Mutating an antibody Fv against a Nocardia helix-turn-helix protein

The surface covered by the antibody was an arginine-rich stretch near the target's C-terminus, together with its N-terminal tip and the end of an early helix. The target was a helix-turn-helix domain-containing protein from an unclassified Nocardia, and the sequence used may be just one domain of it. Every structure and binding outcome described here was computed, and none was measured.

Target sequence: MALSEAQAKVLGALARGQPLTTQELSTRTELAATTVRAAATSLTHDGWTANTDGIPTYWRITDCGLRLVATRPYREYRTTNA

Starting Fv: VH: EVKLVESGGGLVQPGGSLTLSCATSGFTFSSYDMYWVRQTPEKRLEWVAYISKDGGFIYYSDAVKGRFTISRDNAKNTLFLQMSRLKSEDTAVYYCARNTPDTIDYWGQGTSVTVSS VL: DVVMTQTPLSLPVSLGDQASISCRSSQSLVDDGASQYLHWYLQKPGQSPKLLIYKVSNRFSGVPDRFSGSGSGTDFTLKISRVEAEDLGVYFCSQDYAVEDLTFGGGTKLEIK

A model of the two together, with the target as the first chain:
């Protein structure tokens, strides 16, 4: 199943492998925090990302997510921290 | 006209090092991801390395990981492949190639690397 | 890695014949309704590979309409309706859905009988 635009943006922001909070993802993707949390939760359910149970929650890309974000539909969503 | 011109190939001994360059013109180099692809003496084509347009994402084939380094200088429209600890299996013609959203569309003419004692 | 297998390895033809080259992938190239990233290149003697067909059936700029591509899933075909002398060389299929898994077939040499 294809990723939504929000899911692709969240995955792309995590593509460097750095764990990020919902708020950090919200800032980088320019999506509302509620939208980010929904997208990241869906990505995690499908195995593309993972999260911590702590406060704040940190999201990170998995090895499967790294392979997905290097595919032609999604490689343009990859971002750098510069 | 899109042009890709590789240089820097030659004869090296096993364990040696060599740096390849690819001079580009006729397009906005900084807008394109790039590949190095090689063709073995048996004429098989194998990808070597990939670099995103901003240099932020780099991938290597398993055959060259830890030995080769791809880099780019967008101000000089130039792609590089730094090769070290060369093996006889690295003997090939090395092409730089322009990646588009769809696939590789243009290849250079290639530069020959021979690893032999 | 996605393995690409081409047949035949050599294809002798007379000028004006139709030619057909097969490419099979070890995994389906169908993605959730997305494009299939299967491509064909021609390497003429002494030259580098040149793109002919991208994403199964799209002719690259300047490629004559006697070249056509078809197929889906694991089985793909390149057809040349009337072979001309300029068509001689080695044909490669490739797939690159994941940019870090670009793989090529072993090649098919199109040559005169």
């Amino acid at each position: 199943m294809a990723l939504s635009e929000a899911q692709a943006k969240v995955l792309g922001a995590l593509a460097r492998g750095q764990p990020l909070t919902t708020q950090e993802l919200s800032t980088r993707t320019e999506l509302a925090a509620t939208t980010v949390r929904a997208a990241a939760t869906s990505l995690t359910h499908d195995g593309w990302t993972a999260n911590t149970d702590g406060i704040p929650t940190y999201w990170r890309i998995t090895d499967c997510g790294l392979r997905l974000v290097a595919t032609r539909p999604y490689r343009e969503y990859r971002t750098t921290n510069a | 006209e899109v042009k890709l011109v590789e240089s820097g190939g030659g004869l090296v001994q096993p364990g040696g090092s060599l740096t390849l360059s690819c001079a580009t013109s006729g397009f906005t180099f900084s807008s394109y991801d790039m590949y190095w692809v090689r063709q073995t003496p048996e004429k098989r084509l194998e990808w070597v390395a990939y670099i995103s347009k901003d240099g932020g994402f780099i991938y290597y084939s398993d055959a060259v990981k830890g030995r080769f380094t791809i880099s780019r200088d967008n101000a000089k429209n130039t792609l590089f492949l730094q090769m070290s600890r060369l093996k006889s299996e690295d003997t090939a013609v090395y092409y730089c190639a322009r990646n588009t959203p769809d696939t590789i569309d243009y290849w250079g003419q290639g530069t020959s690397v021979t690893v032999s004692s | 890695d996605v393995v690409m297998t081409q047949t035949p390895l050599s294809l002798p033809v007379s000028l004006g014949d139709q030619a057909s080259i097969s490419c099979r992938s070890s995994q389906s190239l169908v993605d959730d309704g997305a494009s299939q990233y299967l491509h064909w290149y021609l390497q003429k003697p002494g030259q580098s590979p040149k793109l002919l067909i991208y994403k199964v059936s799209n002719r690259f700029s300047g490629v004559p309409d006697r070249f056509s591509g078809s197929g889906s899933g694991t089985d793909f075909t390149l057809k040349i309706s009337r072979v001309e002398a300029e068509d001689l060389g080695v044909y490669f299929c490739s797939q690159d859905y994941a940019v870090e898994d670009l793989t090529f077939g072993g090649g098919t040499k199109l040559e005169i009988k």

Residues are numbered sequentially along each chain, without a standard antibody scheme. In the starting model, target Arg72 lay between CDR-H3 and CDR-L3, forming a salt bridge with light-chain Asp96. Heavy-chain Asp33 paired with target Arg75 and Arg78, and heavy-chain Lys53 with target Glu76. Heavy-chain Phe57 packed against target Ala15, Arg16, Arg78 and Thr79. Each variant was built from, and compared with, the best design so far, called the reference.

The bottom line on heavy-chain Y50H was improved predicted binding. Tyr50, in CDR-H2, had formed a hydrogen bond with target Arg78, whereas the smaller histidine only grazed target Arg75. Light-chain Val99 also lost its packing against target Ala70 and Arg72. Contacts were lost while the prediction improved, so they did not explain the result. This variant became the reference.

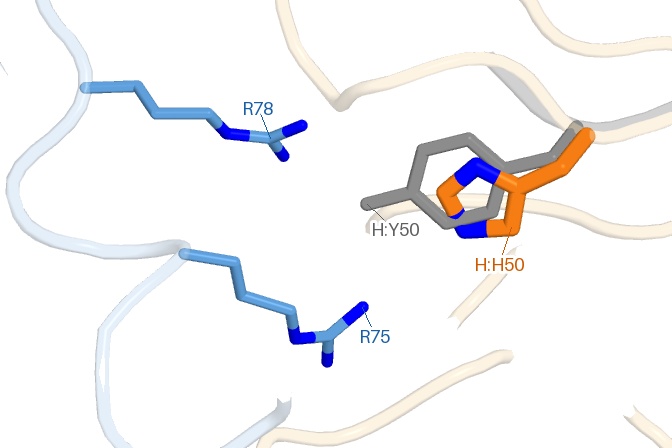
Heavy-chain Y50H beside target Arg75 and Arg78, with the old side chain in gray, the new one in orange and target residues in blue. Dashes in these pictures mark polar contacts in a single prediction; the text goes by what most predictions agree on, which may be fewer bonds.

Heavy-chain T100H was tried next, and predicted affinity worsened. Thr100, in CDR-H3, made hydrogen bonds to target Arg72 and Arg75 through its backbone, and histidine kept them. The cost may have come from replacing a small, branched side chain with a ring that suited the loop less well, although no contact showed this. The mutation was dropped.

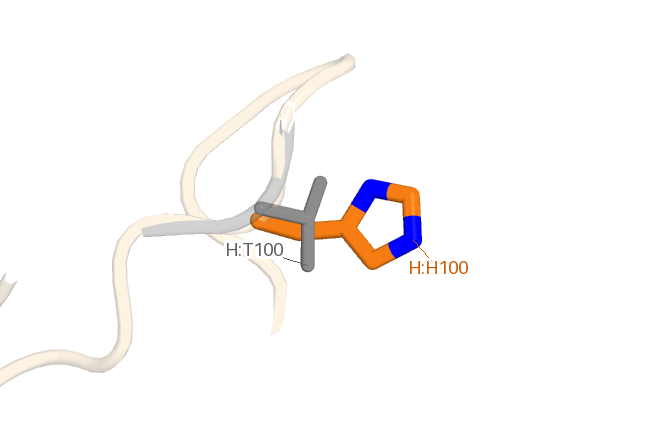
Heavy-chain T100H, with no target residue near enough to be drawn.

With light-chain D96T, predicted binding weakened sharply. Asp96, in CDR-L3, had held target Arg72 by both a backbone hydrogen bond and a salt bridge. The variant could not be placed reliably on the target, so its contacts were unknown. Threonine cannot pair its charge with arginine as aspartate does, which suggested that the salt bridge was an anchor. Asp96 stayed.

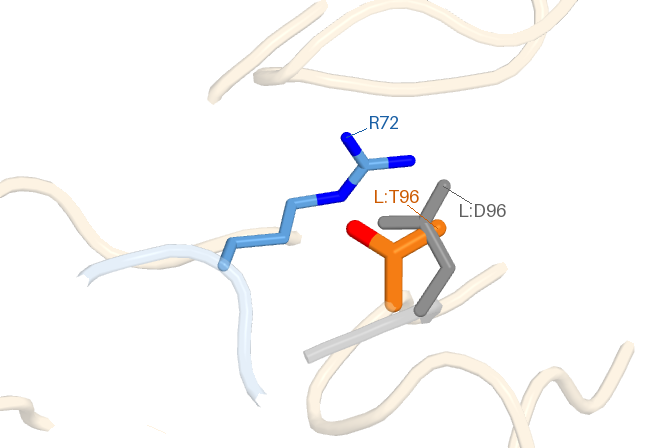
Light-chain D96T near target Arg72, with the variant overlaid on the earlier design's pose.

The binder bearing heavy-chain H50Y + light-chain D96H fell far below the reference in predicted binding and was discarded. It gave no trustworthy model of the complex. The first mutation restored the original tyrosine near target Arg75, and the second removed the carboxylate facing target Arg72. Histidine, like threonine, offers no negative charge, which fitted the anchor interpretation, but this variant could not divide the blame between its mutations.

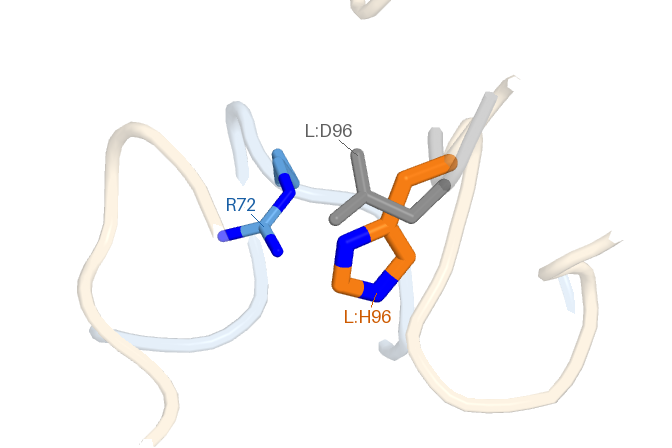
Light-chain D96H near target Arg72, superimposed on the earlier design's pose.

Heavy-chain I104N + light-chain V99P had essentially no effect on predicted binding. Ile104, in CDR-H3, had only brushed target Arg72, and asparagine made no lasting contact. Val99, in CDR-L3, had shared a backbone hydrogen bond with target Ala70. Proline, which has no amide hydrogen to donate, packed against that alanine instead. Elsewhere, heavy-chain Asp54 traded a hydrogen bond to target Thr80 for a salt bridge with target Arg16, and heavy-chain Asn99 gained a hydrogen bond to target Arg75. Heavy-chain Tyr59 stopped packing on target Ala70, while heavy-chain Asp33 was no longer close to the like charge of target Glu76. Gains and losses apparently balanced, and the reference was unchanged.

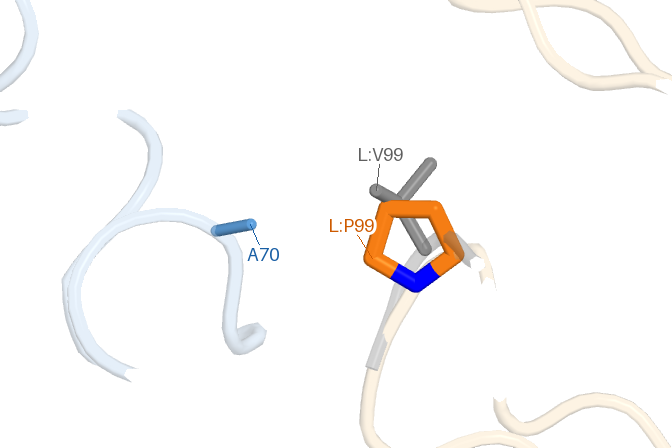
Light-chain V99P beside target Ala70.

For heavy-chain H50K + light-chain A98S, the verdict was much poorer predicted binding. Where histidine had grazed target Arg75, lysine placed a positive charge close to both Arg75 and Arg78. The CDR-L3 mutation shifted only faint contacts, from target Ala70 and Thr71 to Thr71 and Arg75. Target Arg75 lost its salt bridge with heavy-chain Asp33 and its hydrogen bond to the heavy-chain Thr100 backbone. New contacts from heavy-chain Pro101 and light-chain Tyr97 and Val99 did not compensate. Repulsion by the lysine was the likeliest cause, though it was not tested alone. Neither mutation was kept.

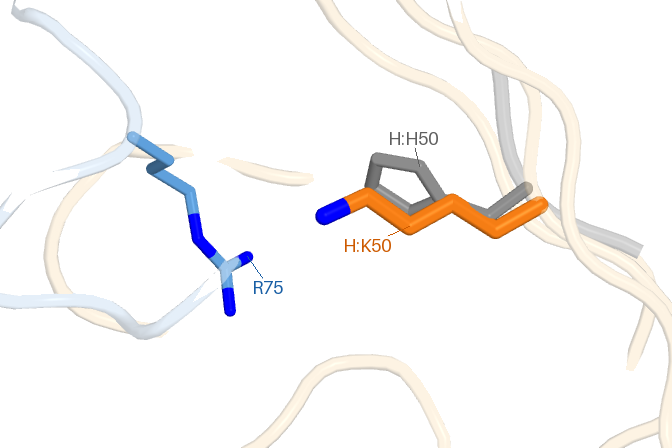
Heavy-chain H50K beside target Arg75.

When heavy-chain Y59D was introduced, predicted affinity declined. Tyr59, in CDR-H2, had packed against target Ala70 and formed a hydrogen bond with target Arg78, but aspartate held on to neither. A negative charge might seem suited to an arginine-rich surface, yet this side chain was probably too short to reach its partner, and it had no ring to pack with. Tyrosine was retained.

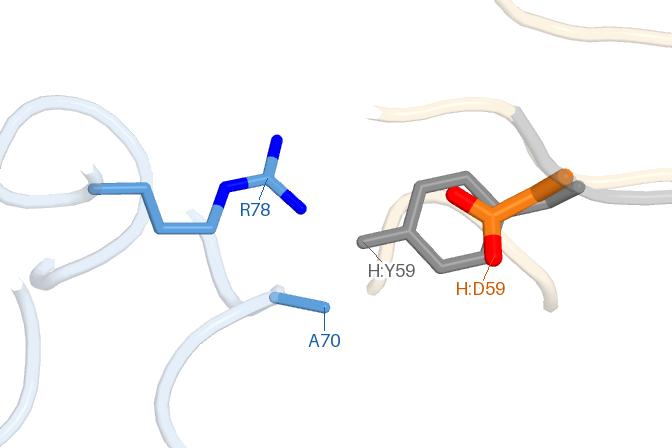
Heavy-chain Y59D with target Ala70 and Arg78.

With heavy-chain N99D + light-chain G33F, predicted binding improved. Asn99, in CDR-H3, had formed a hydrogen bond with target Arg72. Aspartate, nearly the same shape but negatively charged, made salt bridges with both Arg72 and Arg75. In CDR-L1, Gly33 had made no stable contact, whereas phenylalanine packed against target Ala2, Pro73 and Tyr74, a patch well suited to a nonpolar ring. Light-chain Val99 also gained packing against target Arg75. Both mutations made chemical sense, but their separate contributions were unknown. They joined heavy-chain His50 in the new reference.

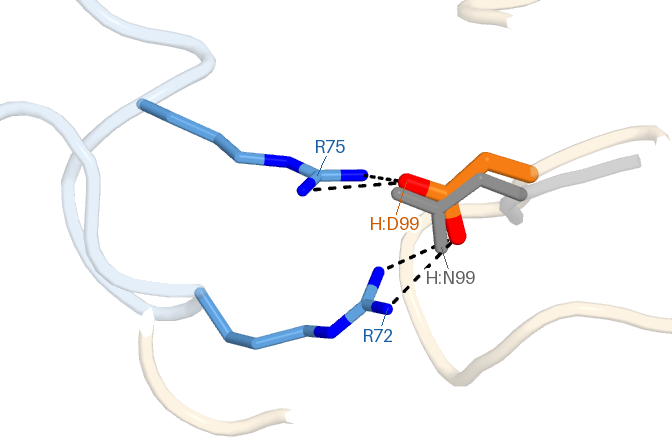
Heavy-chain N99D with target Arg72 and Arg75.

The variant carrying heavy-chain H50Y + T103V was predicted to bind far less well than this reference and was rejected. His50 had lightly touched target Arg75, and Thr103, in CDR-H3, had done the same with target Arg72. No dependable binding orientation emerged after the mutations, and such slight contacts did not account for so large a loss.

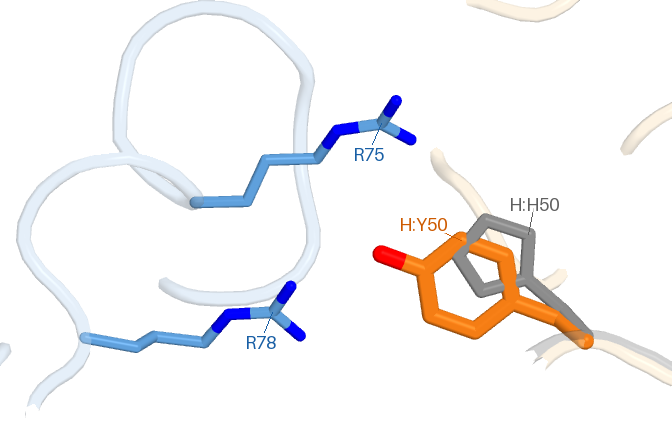
Heavy-chain H50Y near target Arg75 and Arg78, overlaid on the earlier design's pose.

Heavy-chain H50Y alone greatly weakened predicted binding, again leaving the complex without a reliable model. The reversion was therefore enough to explain the preceding result. Because the starting design had accommodated Tyr50 beside target Arg78, the effect of this larger ring evidently depended on the rest of the sequence. His50 remained.

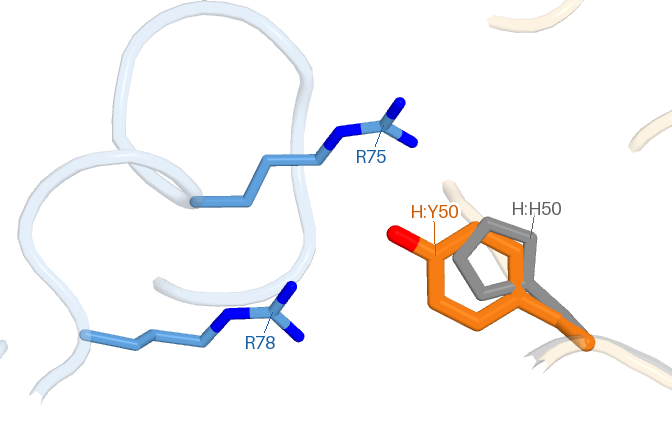
Heavy-chain H50Y with target Arg75 and Arg78, superimposed on the earlier design's pose.

The upshot of heavy-chain T103V alone was that predicted binding was about the same. Valine resembles threonine with a methyl group in place of the hydroxyl, and it skimmed target Arg72 just as threonine had. The hydroxyl seemed dispensable, and the result pointed further to H50Y as the harmful member of the earlier pair. With nothing gained, the mutation was not adopted.

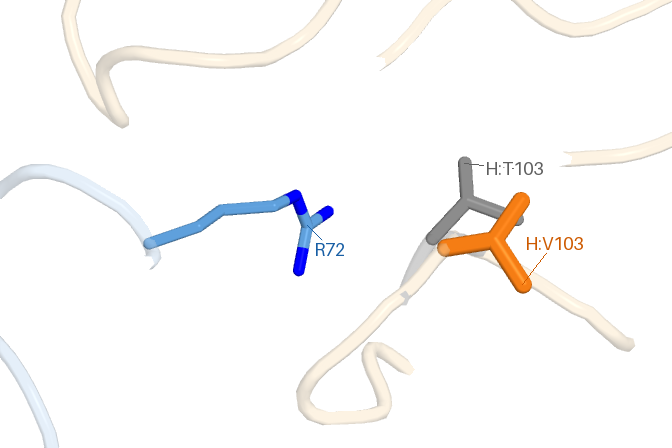
Heavy-chain T103V beside target Arg72.

On testing heavy-chain H50Y + P101G, predicted affinity fell steeply, and the variant was set aside. Pro101, in CDR-H3, had made a backbone hydrogen bond to target Arg72, but the new model was too uncertain to show whether it survived. Glycine could have loosened the loop. However, H50Y had produced a large loss unaided, so the effect of P101G could not be judged.

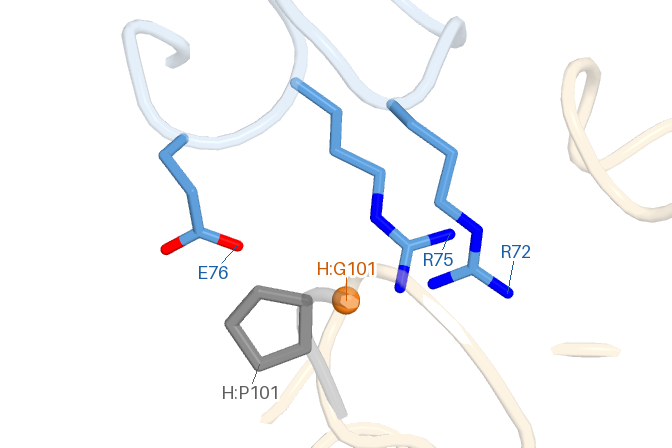
Heavy-chain P101G near target Arg72, Arg75 and Glu76, overlaid on the earlier design's pose.

With heavy-chain T103P, predicted binding held steady. Proline made the same marginal contact with target Arg72 as threonine and valine had. Tolerance of even this backbone-constraining residue suggested that the position contributed little to recognition. The reference kept its threonine.

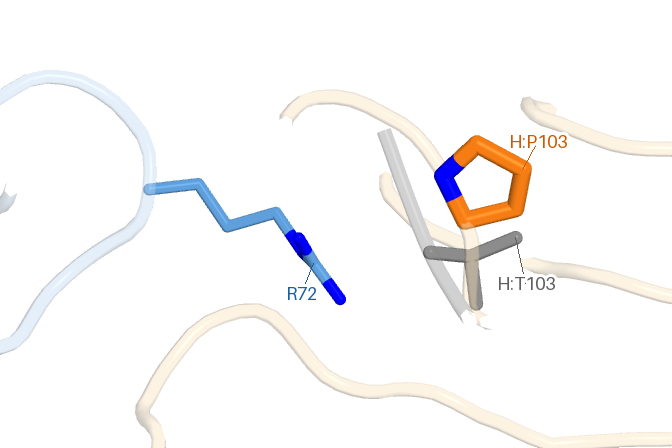
Heavy-chain T103P beside target Arg72.

The binder bearing heavy-chain H50Y + light-chain D32P performed like the reference in predicted binding. Tyr50 regained its hydrogen bond to target Arg78. Asp32, in CDR-L1, had made a hydrogen bond to the backbone of target Met1 and packed against Met1 and Ala2, while proline kept only the Ala2 packing. Light-chain Asp96 gained packing against target Arg72. Compared with H50Y alone, D32P thus appeared to offset the reversion, although the contacts did not reveal how. The pair offered no advantage over the reference and was not carried forward.

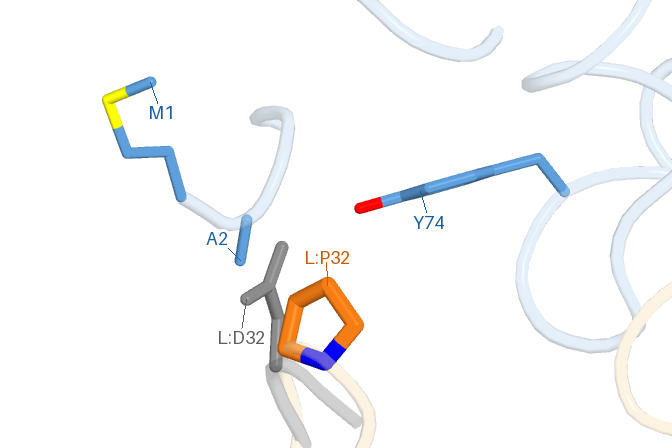
Light-chain D32P with target Met1, Ala2 and Tyr74.

Heavy-chain Y59Q + light-chain V99Y severely weakened predicted binding. Glutamine, like aspartate before it, lost the contacts that Tyr59 made with target Ala70 and Arg78. The new light-chain tyrosine packed on Ala70 and formed a hydrogen bond with Arg78, but gave up valine's backbone hydrogen bond to Ala70 and its packing on target Arg75. Reaching the same target residues from another position apparently did not replace heavy-chain Tyr59, though either mutation could have contributed to the loss. Both were dropped.

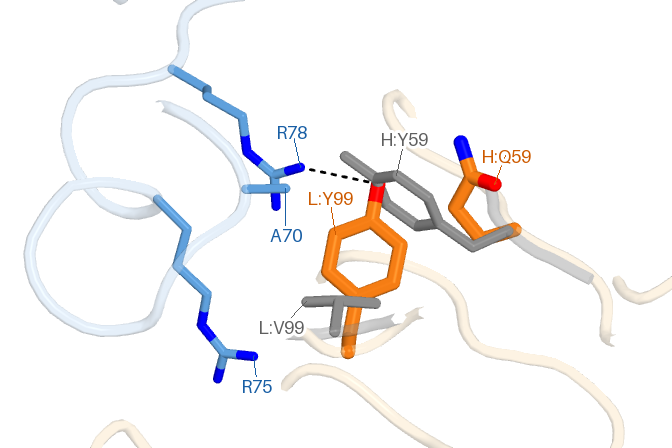
Light-chain V99Y + heavy-chain Y59Q with target Ala70, Arg75 and Arg78.

The best design overall carried heavy-chain Y50H + N99D and light-chain G33F. It was predicted to bind far better than the starting Fv, and its interface was modelled with confidence.

Final Fv: VH: EVKLVESGGGLVQPGGSLTLSCATSGFTFSSYDMYWVRQTPEKRLEWVAHISKDGGFIYYSDAVKGRFTISRDNAKNTLFLQMSRLKSEDTAVYYCARDTPDTIDYWGQGTSVTVSS VL: DVVMTQTPLSLPVSLGDQASISCRSSQSLVDDFASQYLHWYLQKPGQSPKLLIYKVSNRFSGVPDRFSGSGSGTDFTLKISRVEAEDLGVYFCSQDYAVEDLTFGGGTKLEIK

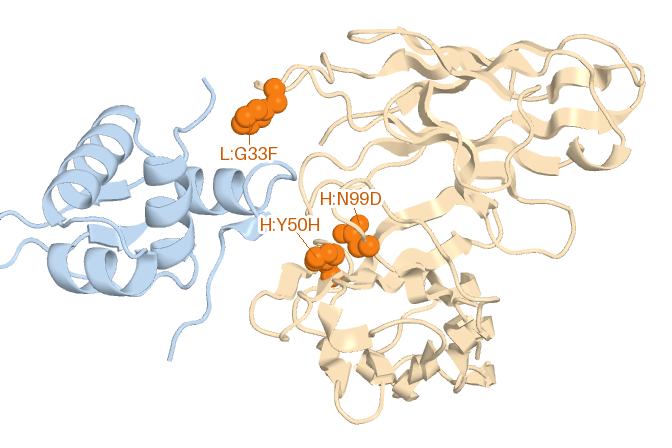
The whole final complex, with the target in pale blue, the binder in pale orange and side chains that differ from the start as orange spheres.

The predictions favored a binder that met target Arg72, Arg75 and Arg78 with well-placed carboxylates. Light-chain Asp96 had the clearest support, accompanied by heavy-chain Asp99 and the unvaried heavy-chain Asp33. Backbone hydrogen bonds from CDR-H3 and CDR-L3 also held target Arg72, and heavy-chain Lys53 answered target Glu76. Aromatic rings covered the flanks: heavy-chain Tyr59 spanned target Ala70 and Arg78, heavy-chain Phe57 lay against target Ala15 and Arg16, and light-chain Phe33, introduced only alongside heavy-chain Asp99, covered target Ala2, Pro73 and Tyr74.

The models preferred histidine at heavy-chain position 50, where tyrosine depended strongly on context, and threonine over histidine at heavy-chain position 100. Heavy-chain position 103 accepted threonine, valine or proline. They argued against removing the charge of light-chain Asp96, replacing heavy-chain Tyr59 with a smaller polar residue and, more tentatively, placing a positive charge beside the target's arginines.